# Reading a minibinder's interface with TauD

Our starting design is a 63-residue minibinder whose three helices lie against the taurine catabolism dioxygenase TauD from Rhodospirillales, possibly a single domain of that protein.

Target sequence: MKSETARLPGSAPGATNGQHHGSPFDLENEGAYRRWRDQKLAGYPGSLDELIVPVEDPARLSADEAAALTSLCRRANMAVYASGVSGAGDKSLPLELGARLGLKRIDKPLTTDEDGVSELAVSGDAEKQSYIPYTDRALGWHTDGTYNPPQRRVRALLLHCAGAAASGGESFLLDPDIAYIHLRDENPDFIGALMRPDALTIPANIEGGIERRSEQAGPAFAIDPETGALHLRYTARKRFVSWADDGADDGAVKGGLECLGRLFTGDSQYIHRVTLKPGWGLVCNNVLHGRTAFVDGAGEAQKRLIYRVYYLDRIAGTGYR

Starting binder: EDQMEALEKILKNYSTETLEERLKRAKERFKEYLKKNGNPSSLKFFKELIEIVERILEERRRR

Here is the predicted structure of the unmutated complex.
Amino acid sequence: MKSETARLPGSAPGATNGQHHGSPFDLENEGAYRRWRDQKLAGYPGSLDELIVPVEDPARLSADEAAALTSLCRRANMAVYASGVSGAGDKSLPLELGARLGLKRIDKPLTTDEDGVSELAVSGDAEKQSYIPYTDRALGWHTDGTYNPPQRRVRALLLHCAGAAASGGESFLLDPDIAYIHLRDENPDFIGALMRPDALTIPANIEGGIERRSEQAGPAFAIDPETGALHLRYTARKRFVSWADDGADDGAVKGGLECLGRLFTGDSQYIHRVTLKPGWGLVCNNVLHGRTAFVDGAGEAQKRLIYRVYYLDRIAGTGYR
Amino acid sequence: EDQMEALEKILKNYSTETLEERLKRAKERFKEYLKKNGNPSSLKFFKELIEIVERILEERRRR
């Protein structure tokens, strides 16, 4: 579909933040979309190196460190911090970092400790071993909290590396705004289909006749009414998920998912890869991510340990409102 | 190794004023960690960070 009939003027000095130009995510408003896209891409960090902020102590960010992290999260929905403070044994460190960035409301999945911090390491606990993050196996492309109801949308992620594996464990990351641009530029019908309220269904978790978690049907792409930001629900997992079926072999949901798959396996400059070292970490809004498999070594200094926190808040200063 | 090279590359893009503030703060935190018998890898990190920033500032003075 092509439209040259509705051009909005470019942003003039003094214009309010695009509030009166319509939503860039409205499929009927190509002008607003193109202005947002062009601005997003023009300011986008060009490499992993541009996403890295040297941080002396993640638990005590200076003003310039916090501003740098916030600026990158506004531009790319992610930032990597590089510190030598491993924080092993100090679960208050990721919580203090999150609070400094405006992250206050913690989501607690079933395996999370009382303090809201998950200790991701290869576990001997049988319950934890049923969840890939507590194993050494690869974790495919996903966003967090797809199984949560909309009021518990996971809007941000903090990963702090307290210990690195002997090998492997590379994180890979993609800003969902870039995924949206890729799909919308390819075929806007892919976006329309992925915004339908039945696009992605995570089935209920029922054990012994007791519903542990209700079914969650909802869009893949949505505009978050709290923040005005784009929110993505996605998982590469094949089991225990249902993507909407348009009935035709070339349905728009299927086409959109295939287009995303090509983006994930291609050579996109927007996919960033980093193996976190002890003291390094990742602060993100809702982003596509995963990791490679890893191999722990024999000594404690070669065993992977990640502190993970899920937040219901978006990183402060990075919303559209 | 190559991670410290990445940090130096990033820090070279900072203003002299910001680097001077970072140097002062890193030295204060190094002393704090040393006083507390801090983790050896953290002490090594602060020492390397200080050396990188001092090298950049010295190079700028020579220009």

Helix 1 sets Leu7, Ile10 and Leu11 around the target's Pro54, which lies in a strand. Helix 2 extends Arg22, Arg25 and Arg29 toward an acidic patch formed by the target's Glu56, Asp64 and Glu65. Helix 3 rests Phe45 and Phe46 against that same Glu56.

All structures and outcomes here are computed, and none has been checked by experiment. Each variant is built on the best design so far, the incumbent, and compared with it.

## K9H + Y14F

Is binding preserved, improved or reduced following K9H + Y14F?

Prediction: Greatly reduced, so the starting design stays.

In helix 1, Lys9 forms a salt bridge with the target's Asp49, while the binder's loop residue Tyr14 only grazes the target's Val53 and Pro54. Histidine, shorter and mostly uncharged, would struggle to keep that bridge, and phenylalanine lacks tyrosine's hydroxyl. The variant cannot be placed reliably on the target, and either replacement could be responsible.

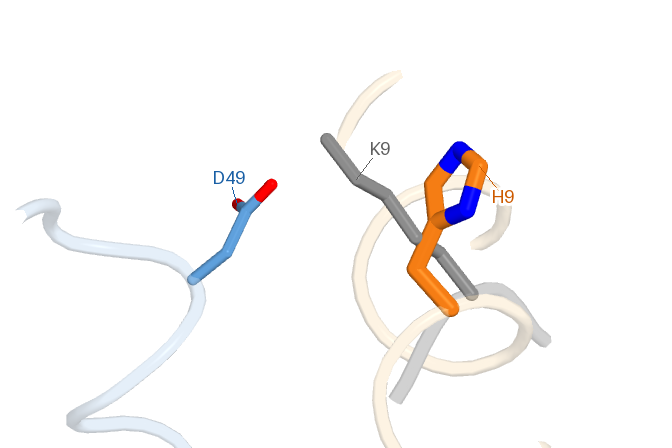
K9H beside the target's Asp49, with the old side chain in gray, the new one in orange and target residues in blue. Each close-up shows one of several predicted models, with close polar atoms joined by dashes; the text goes by what most predictions agree on, which may be fewer bonds.

## A6L

How does A6L fare against the target, compared with the incumbent?

Prediction: It fares far better and becomes the incumbent.

Ala6 in helix 1 makes no lasting contact, whereas leucine reaches the target's Asp49 and Ile52. The longer nonpolar side chain probably fills space that alanine leaves empty. Farther off, the binder's Ser41 and Ser42 gain hydrogen bonds to the backbone of the target's Gly84, suggesting that the whole binder settles a little differently.

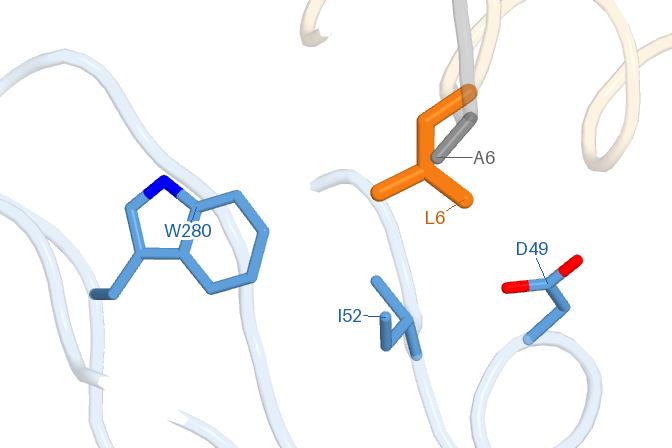
A6L with the target's Asp49, Ile52 and Trp280.

## L7E + Y33S

After L7E + Y33S, does the binder hold the target more or less avidly?

Prediction: Much less avidly, it seems, and neither replacement is kept.

The incumbent's Leu7 lies against the target's Pro54, and Tyr33 in helix 2 hydrogen-bonds to the target's Asp57. No dependable bound arrangement emerges for the variant. Burying a charged glutamate against proline could be costly, and serine may be too short to reach the aspartate, but these effects cannot be separated.

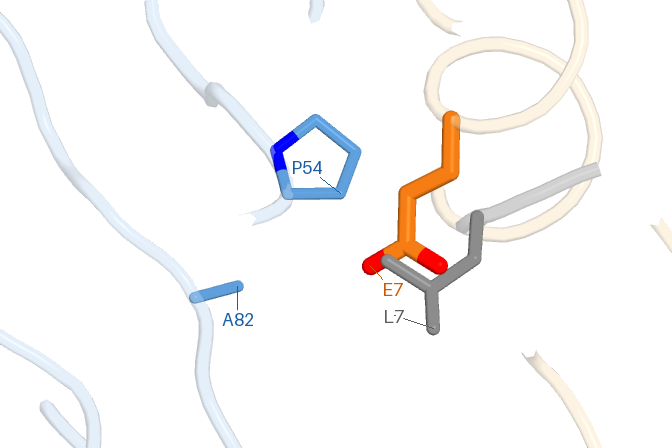
L7E with the target's Pro54 and Ala82.

## R22K

Would swapping the incumbent for the R22K variant improve our hit?

Prediction: No, it is a lateral change, and the binder keeps Arg22.

From helix 2, the arginine hydrogen-bonds to the target's Pro54 backbone and forms salt bridges with its Asp64 and Glu65. Lysine keeps the backbone bond and the Glu65 bridge, exchanging Asp64 for Glu56. With acidic partners so close together, either long, positive side chain appears to serve.

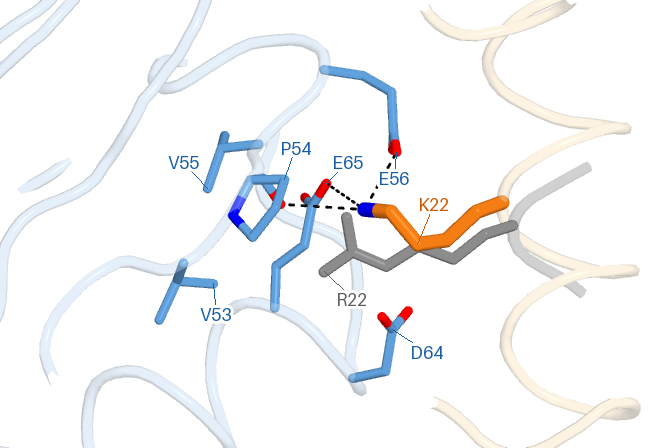
R22K with the target's Pro54, Glu56, Asp64 and Glu65.

## L6F + R22K

Is L6F + R22K harmful or helpful?

Prediction: Very harmful, apparently, so the incumbent stands.

The binder's Lys22 finds the same partners as when it was introduced alone, which directs suspicion to position 6. There phenylalanine touches the target's Asp49 but loses leucine's contact with Ile52. A rigid aromatic ring may fit this spot less well than a smaller aliphatic side chain, although it is seen only alongside the lysine.

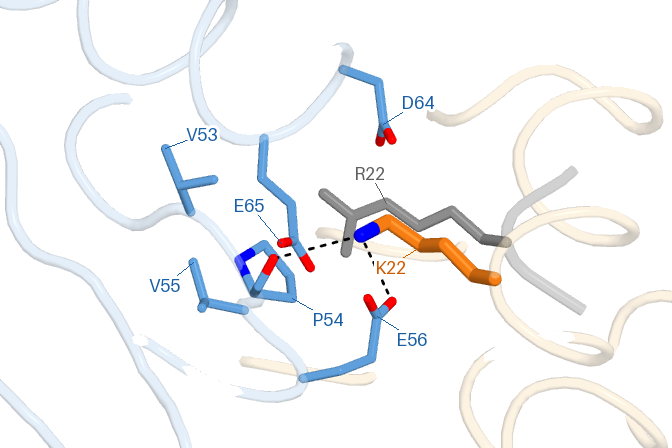
The R22K replacement of this pair, with the target's Pro54, Glu56, Asp64 and Glu65.

## T18Y

How does T18Y affect this binder?

Prediction: It probably underperforms the incumbent by a wide margin, and is set aside.

Thr18 in helix 2 rests against the target's Asp64. Tyrosine keeps that contact and even adds a hydrogen bond. Meanwhile, the binder's Arg22 loses its bridge to that aspartate, and its Ser42 and Phe45 lose contacts with the target's Gly84 and Ala82, respectively. The bulky ring may shift the binder enough to outweigh a local gain.

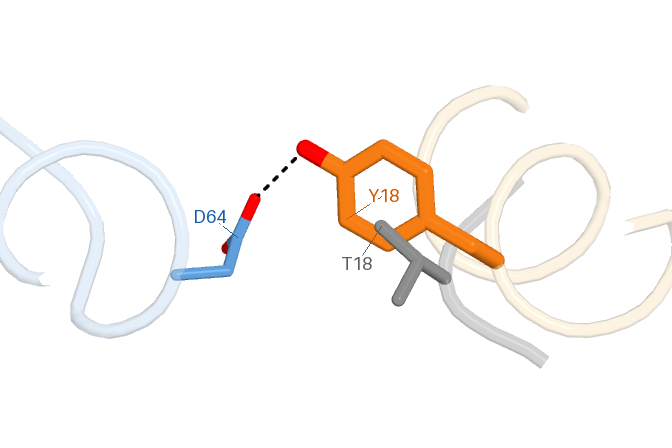
T18Y with the target's Asp64.

## R25K + R29N

Does R25K + R29N preserve, improve or reduce binding?

Prediction: It reduces binding sharply, so both arginines stay.

In helix 2, Arg25 bridges to the target's Glu56 and Asp64 and hydrogen-bonds to its Ser62. Lysine keeps the charge but hardly reaches the surface. The binder's Asn29 hydrogen-bonds to the target's Glu56, giving up arginine's salt bridge there and its bond to the target's Arg60 backbone. Thinning this polar network probably causes the loss, though each replacement's share is unknown.

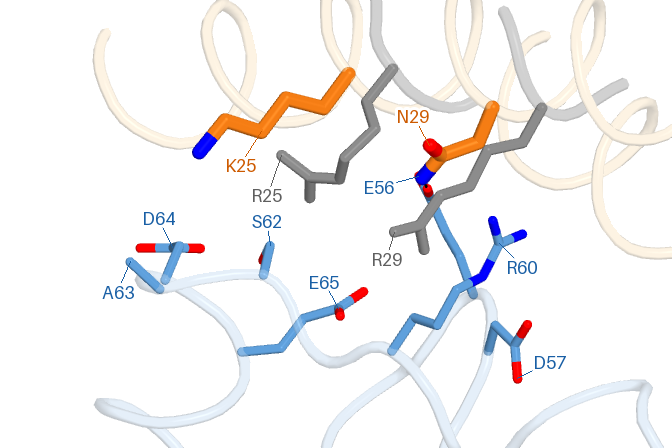
R25K + R29N with the target's Glu56, Arg60, Ser62 and Asp64.

## I10A

How does I10A fare beside the incumbent?

Prediction: It fares worse and is not carried forward.

Ile10 in helix 1 spans the target's Ile52 and Pro54, while alanine touches only Ile52. A lone methyl group presumably covers too little of this nonpolar stretch of strand.

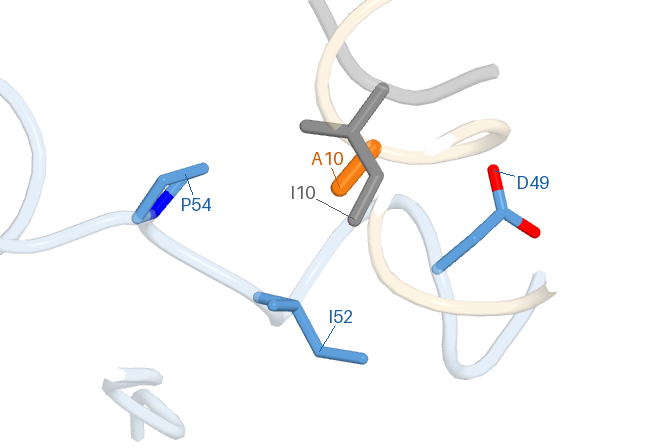
I10A with the target's Asp49, Ile52 and Pro54.

## L11M

Does L11M make the binder cling more or less avidly?

Prediction: Apparently neither; binding looks unchanged, and the leucine stays.

Both leucine and methionine reach from helix 1 to the target's Pro54. The binder's Leu49 loses contact with the target's Glu56, at no evident cost. A flexible nonpolar side chain of similar size seems to do the same job as leucine.

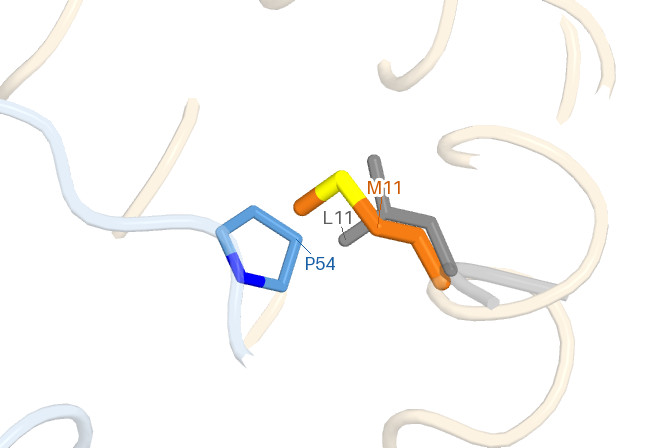
L11M with the target's Pro54.

## R25M

Would adopting R25M give us a better hit?

Prediction: No, it is a major setback, and the incumbent remains.

Methionine in helix 2 still touches the target's Ser62, but loses the hydrogen bond to it and the salt bridges to Glu56 and Asp64. The binder's Ser41 and Ser42 also let go of the target's Gly84. This single replacement suggests that length alone is insufficient here, and that arginine's charged, hydrogen-bonding tip matters.

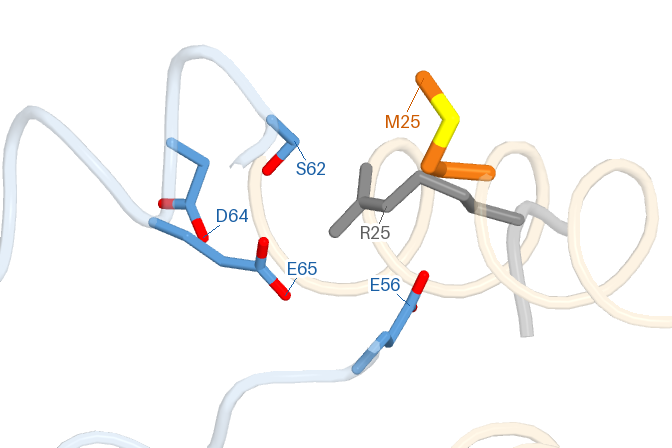
R25M with the target's Glu56, Ser62, Asp64 and Glu65.

## L7I + R29F

Does L7I + R29F harm or help?

Prediction: It helps, apparently, and both replacements join A6L in the new incumbent.

Ile7 in helix 1 keeps contact with the target's Pro54 and adds Ala82. In helix 2, Arg29 bridges to the target's Glu56 but also sits near its positive Arg60. Phenylalanine gives up the bridge and lies against the target's Glu56, Asp57 and Arg60. Relief of charge repulsion, a snugger helix 1, or both could explain the gain; neither replacement is tried alone.

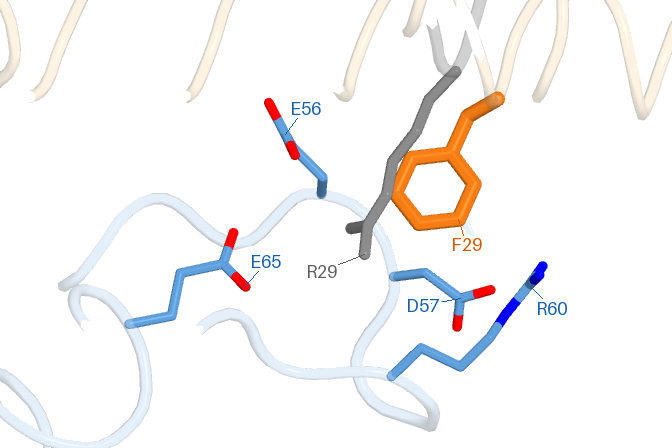
R29F with the target's Glu56, Asp57, Arg60 and Glu65.

## R22K alongside Ile7 and Phe29

What does R22K do to the binder in this new setting?

Prediction: It probably matches the incumbent, which keeps its arginine.

Lysine again holds the target's Pro54 backbone and bridges to its Glu56 and Glu65, leaving Asp64. The repeat supports the idea that binder position 22 can change acidic partners with little consequence.

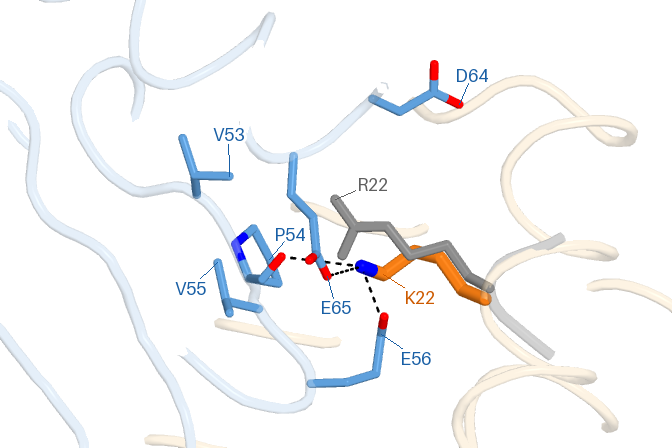
R22K among the target's Pro54, Glu56, Asp64 and Glu65.

## Q3A + L6I

Following Q3A + L6I, is binding preserved, improved or reduced?

Prediction: Preserved, and the incumbent is unchanged.

In helix 1, Ala3 still touches the target's Lys277 and Trp280, without glutamine's hydrogen bond to the latter. The binder's Ile6 meets that same tryptophan, whereas the incumbent's Leu6 touches the target's Asp49. The hydrogen bond seems dispensable and another branched aliphatic residue acceptable, although opposing effects could be cancelling.

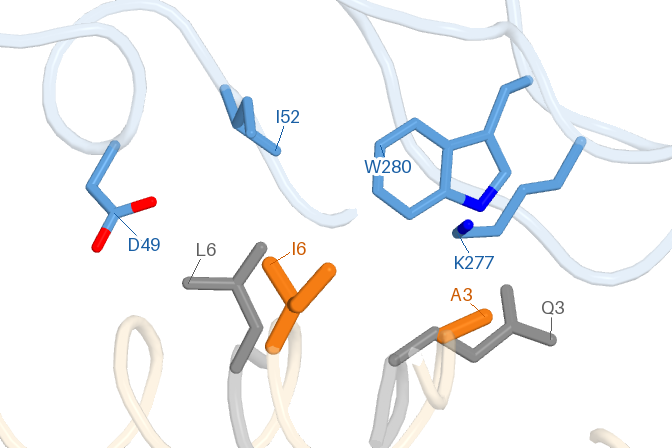
Q3A + L6I with the target's Asp49, Ile52, Lys277 and Trp280.

## I10A + Y14F

How does the I10A + Y14F variant fare against the target?

Prediction: It fares far worse than the incumbent and is dropped.

The binder's Ala10 still touches the target's Ile52 and Pro54, and its Phe14 settles against the proline that tyrosine only brushes. However, the binder's Lys9 loses its salt bridge to the target's Asp49, and its Thr18 leaves the target's Asp64. Less buried surface and a missing hydroxyl may both contribute.

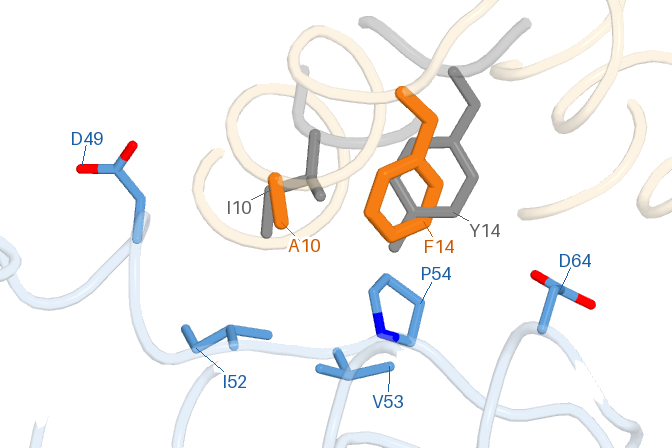
I10A + Y14F with the target's Asp49, Ile52, Pro54 and Asp64.

## I10A alongside Ile7 and Phe29

With I10A alone, does this binder bind more or less avidly?

Prediction: Less avidly, it seems, so the isoleucine stays.

Alanine keeps contact with the target's Ile52 and Pro54 but presumably covers them less fully, and the binder's Lys9 again loses its salt bridge. The penalty is smaller than with Y14F added. That suggests the binder's Tyr14 contributes something, at least beside Ala10, which its faint target contacts do not explain.

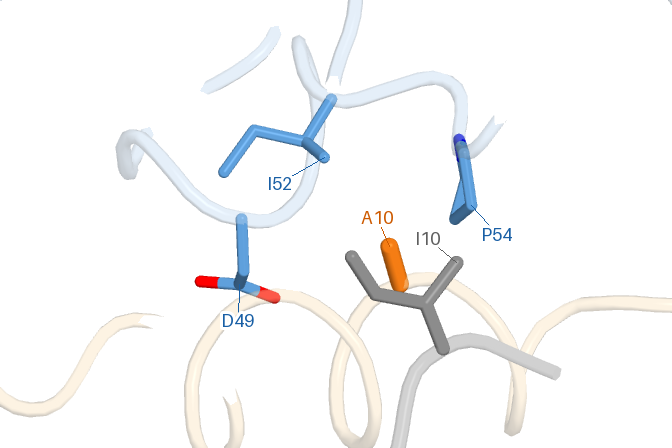
I10A beside the target's Asp49, Ile52 and Pro54.

## I10E + R22V

Would trading the incumbent for I10E + R22V improve our hit?

Prediction: No, it is a severe setback, and the incumbent holds.

The variant has no trustworthy modelled position, so we reason from the old contacts. Glutamate puts a charge where the binder's Ile10 covers the target's Ile52 and Pro54. Valine cannot reproduce the arginine's salt bridges to the target's Asp64 and Glu65 or its side-chain hydrogen bonding. Either replacement might be enough to unseat the binder.

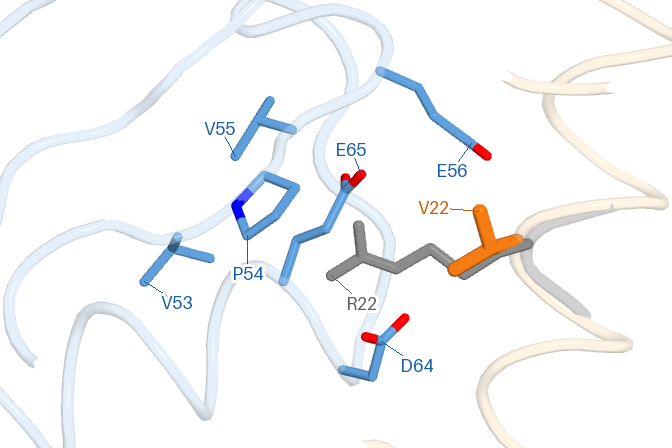
R22V, with the variant laid onto the earlier design's pose, near the target's Pro54, Glu56, Asp64 and Glu65.

## What this target wants

The best design overall carries A6L + L7I + R29F. Its interface is modelled with confidence, and it is predicted to bind far better than the starting design.

Final binder: EDQMELIEKILKNYSTETLEERLKRAKEFFKEYLKKNGNPSSLKFFKELIEIVERILEERRRR

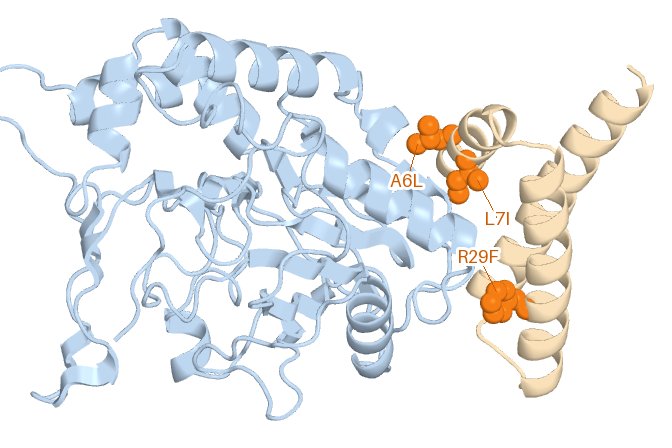
The whole final complex, with the target in pale blue, the binder in pale orange and side chains that differ from the start as orange spheres.

Along helix 1, the predictions favor medium-sized nonpolar side chains facing the target's Ile52, Pro54 and their neighbors. Leucine at binder position 6 is the clearest single gain, and isoleucine appears tolerable there. Isoleucine suits positions 7 and 10, while position 11 accepts leucine or methionine.

Along helix 2, they favor positive charge toward the target's Glu56, Asp64 and Glu65: arginine or lysine at binder position 22, and arginine at 25. Position 29, near the target's Arg60, does well as phenylalanine when paired with the binder's Ile7. Phe45 and Phe46 in helix 3 also line the interface, but are never varied.

The predictions argue against alanine at binder position 10, tyrosine at 18 and methionine at 25. Less directly, through paired replacements, they discourage phenylalanine at 6 or 14 and glutamate at 7 or 10, where the target presents a nonpolar surface.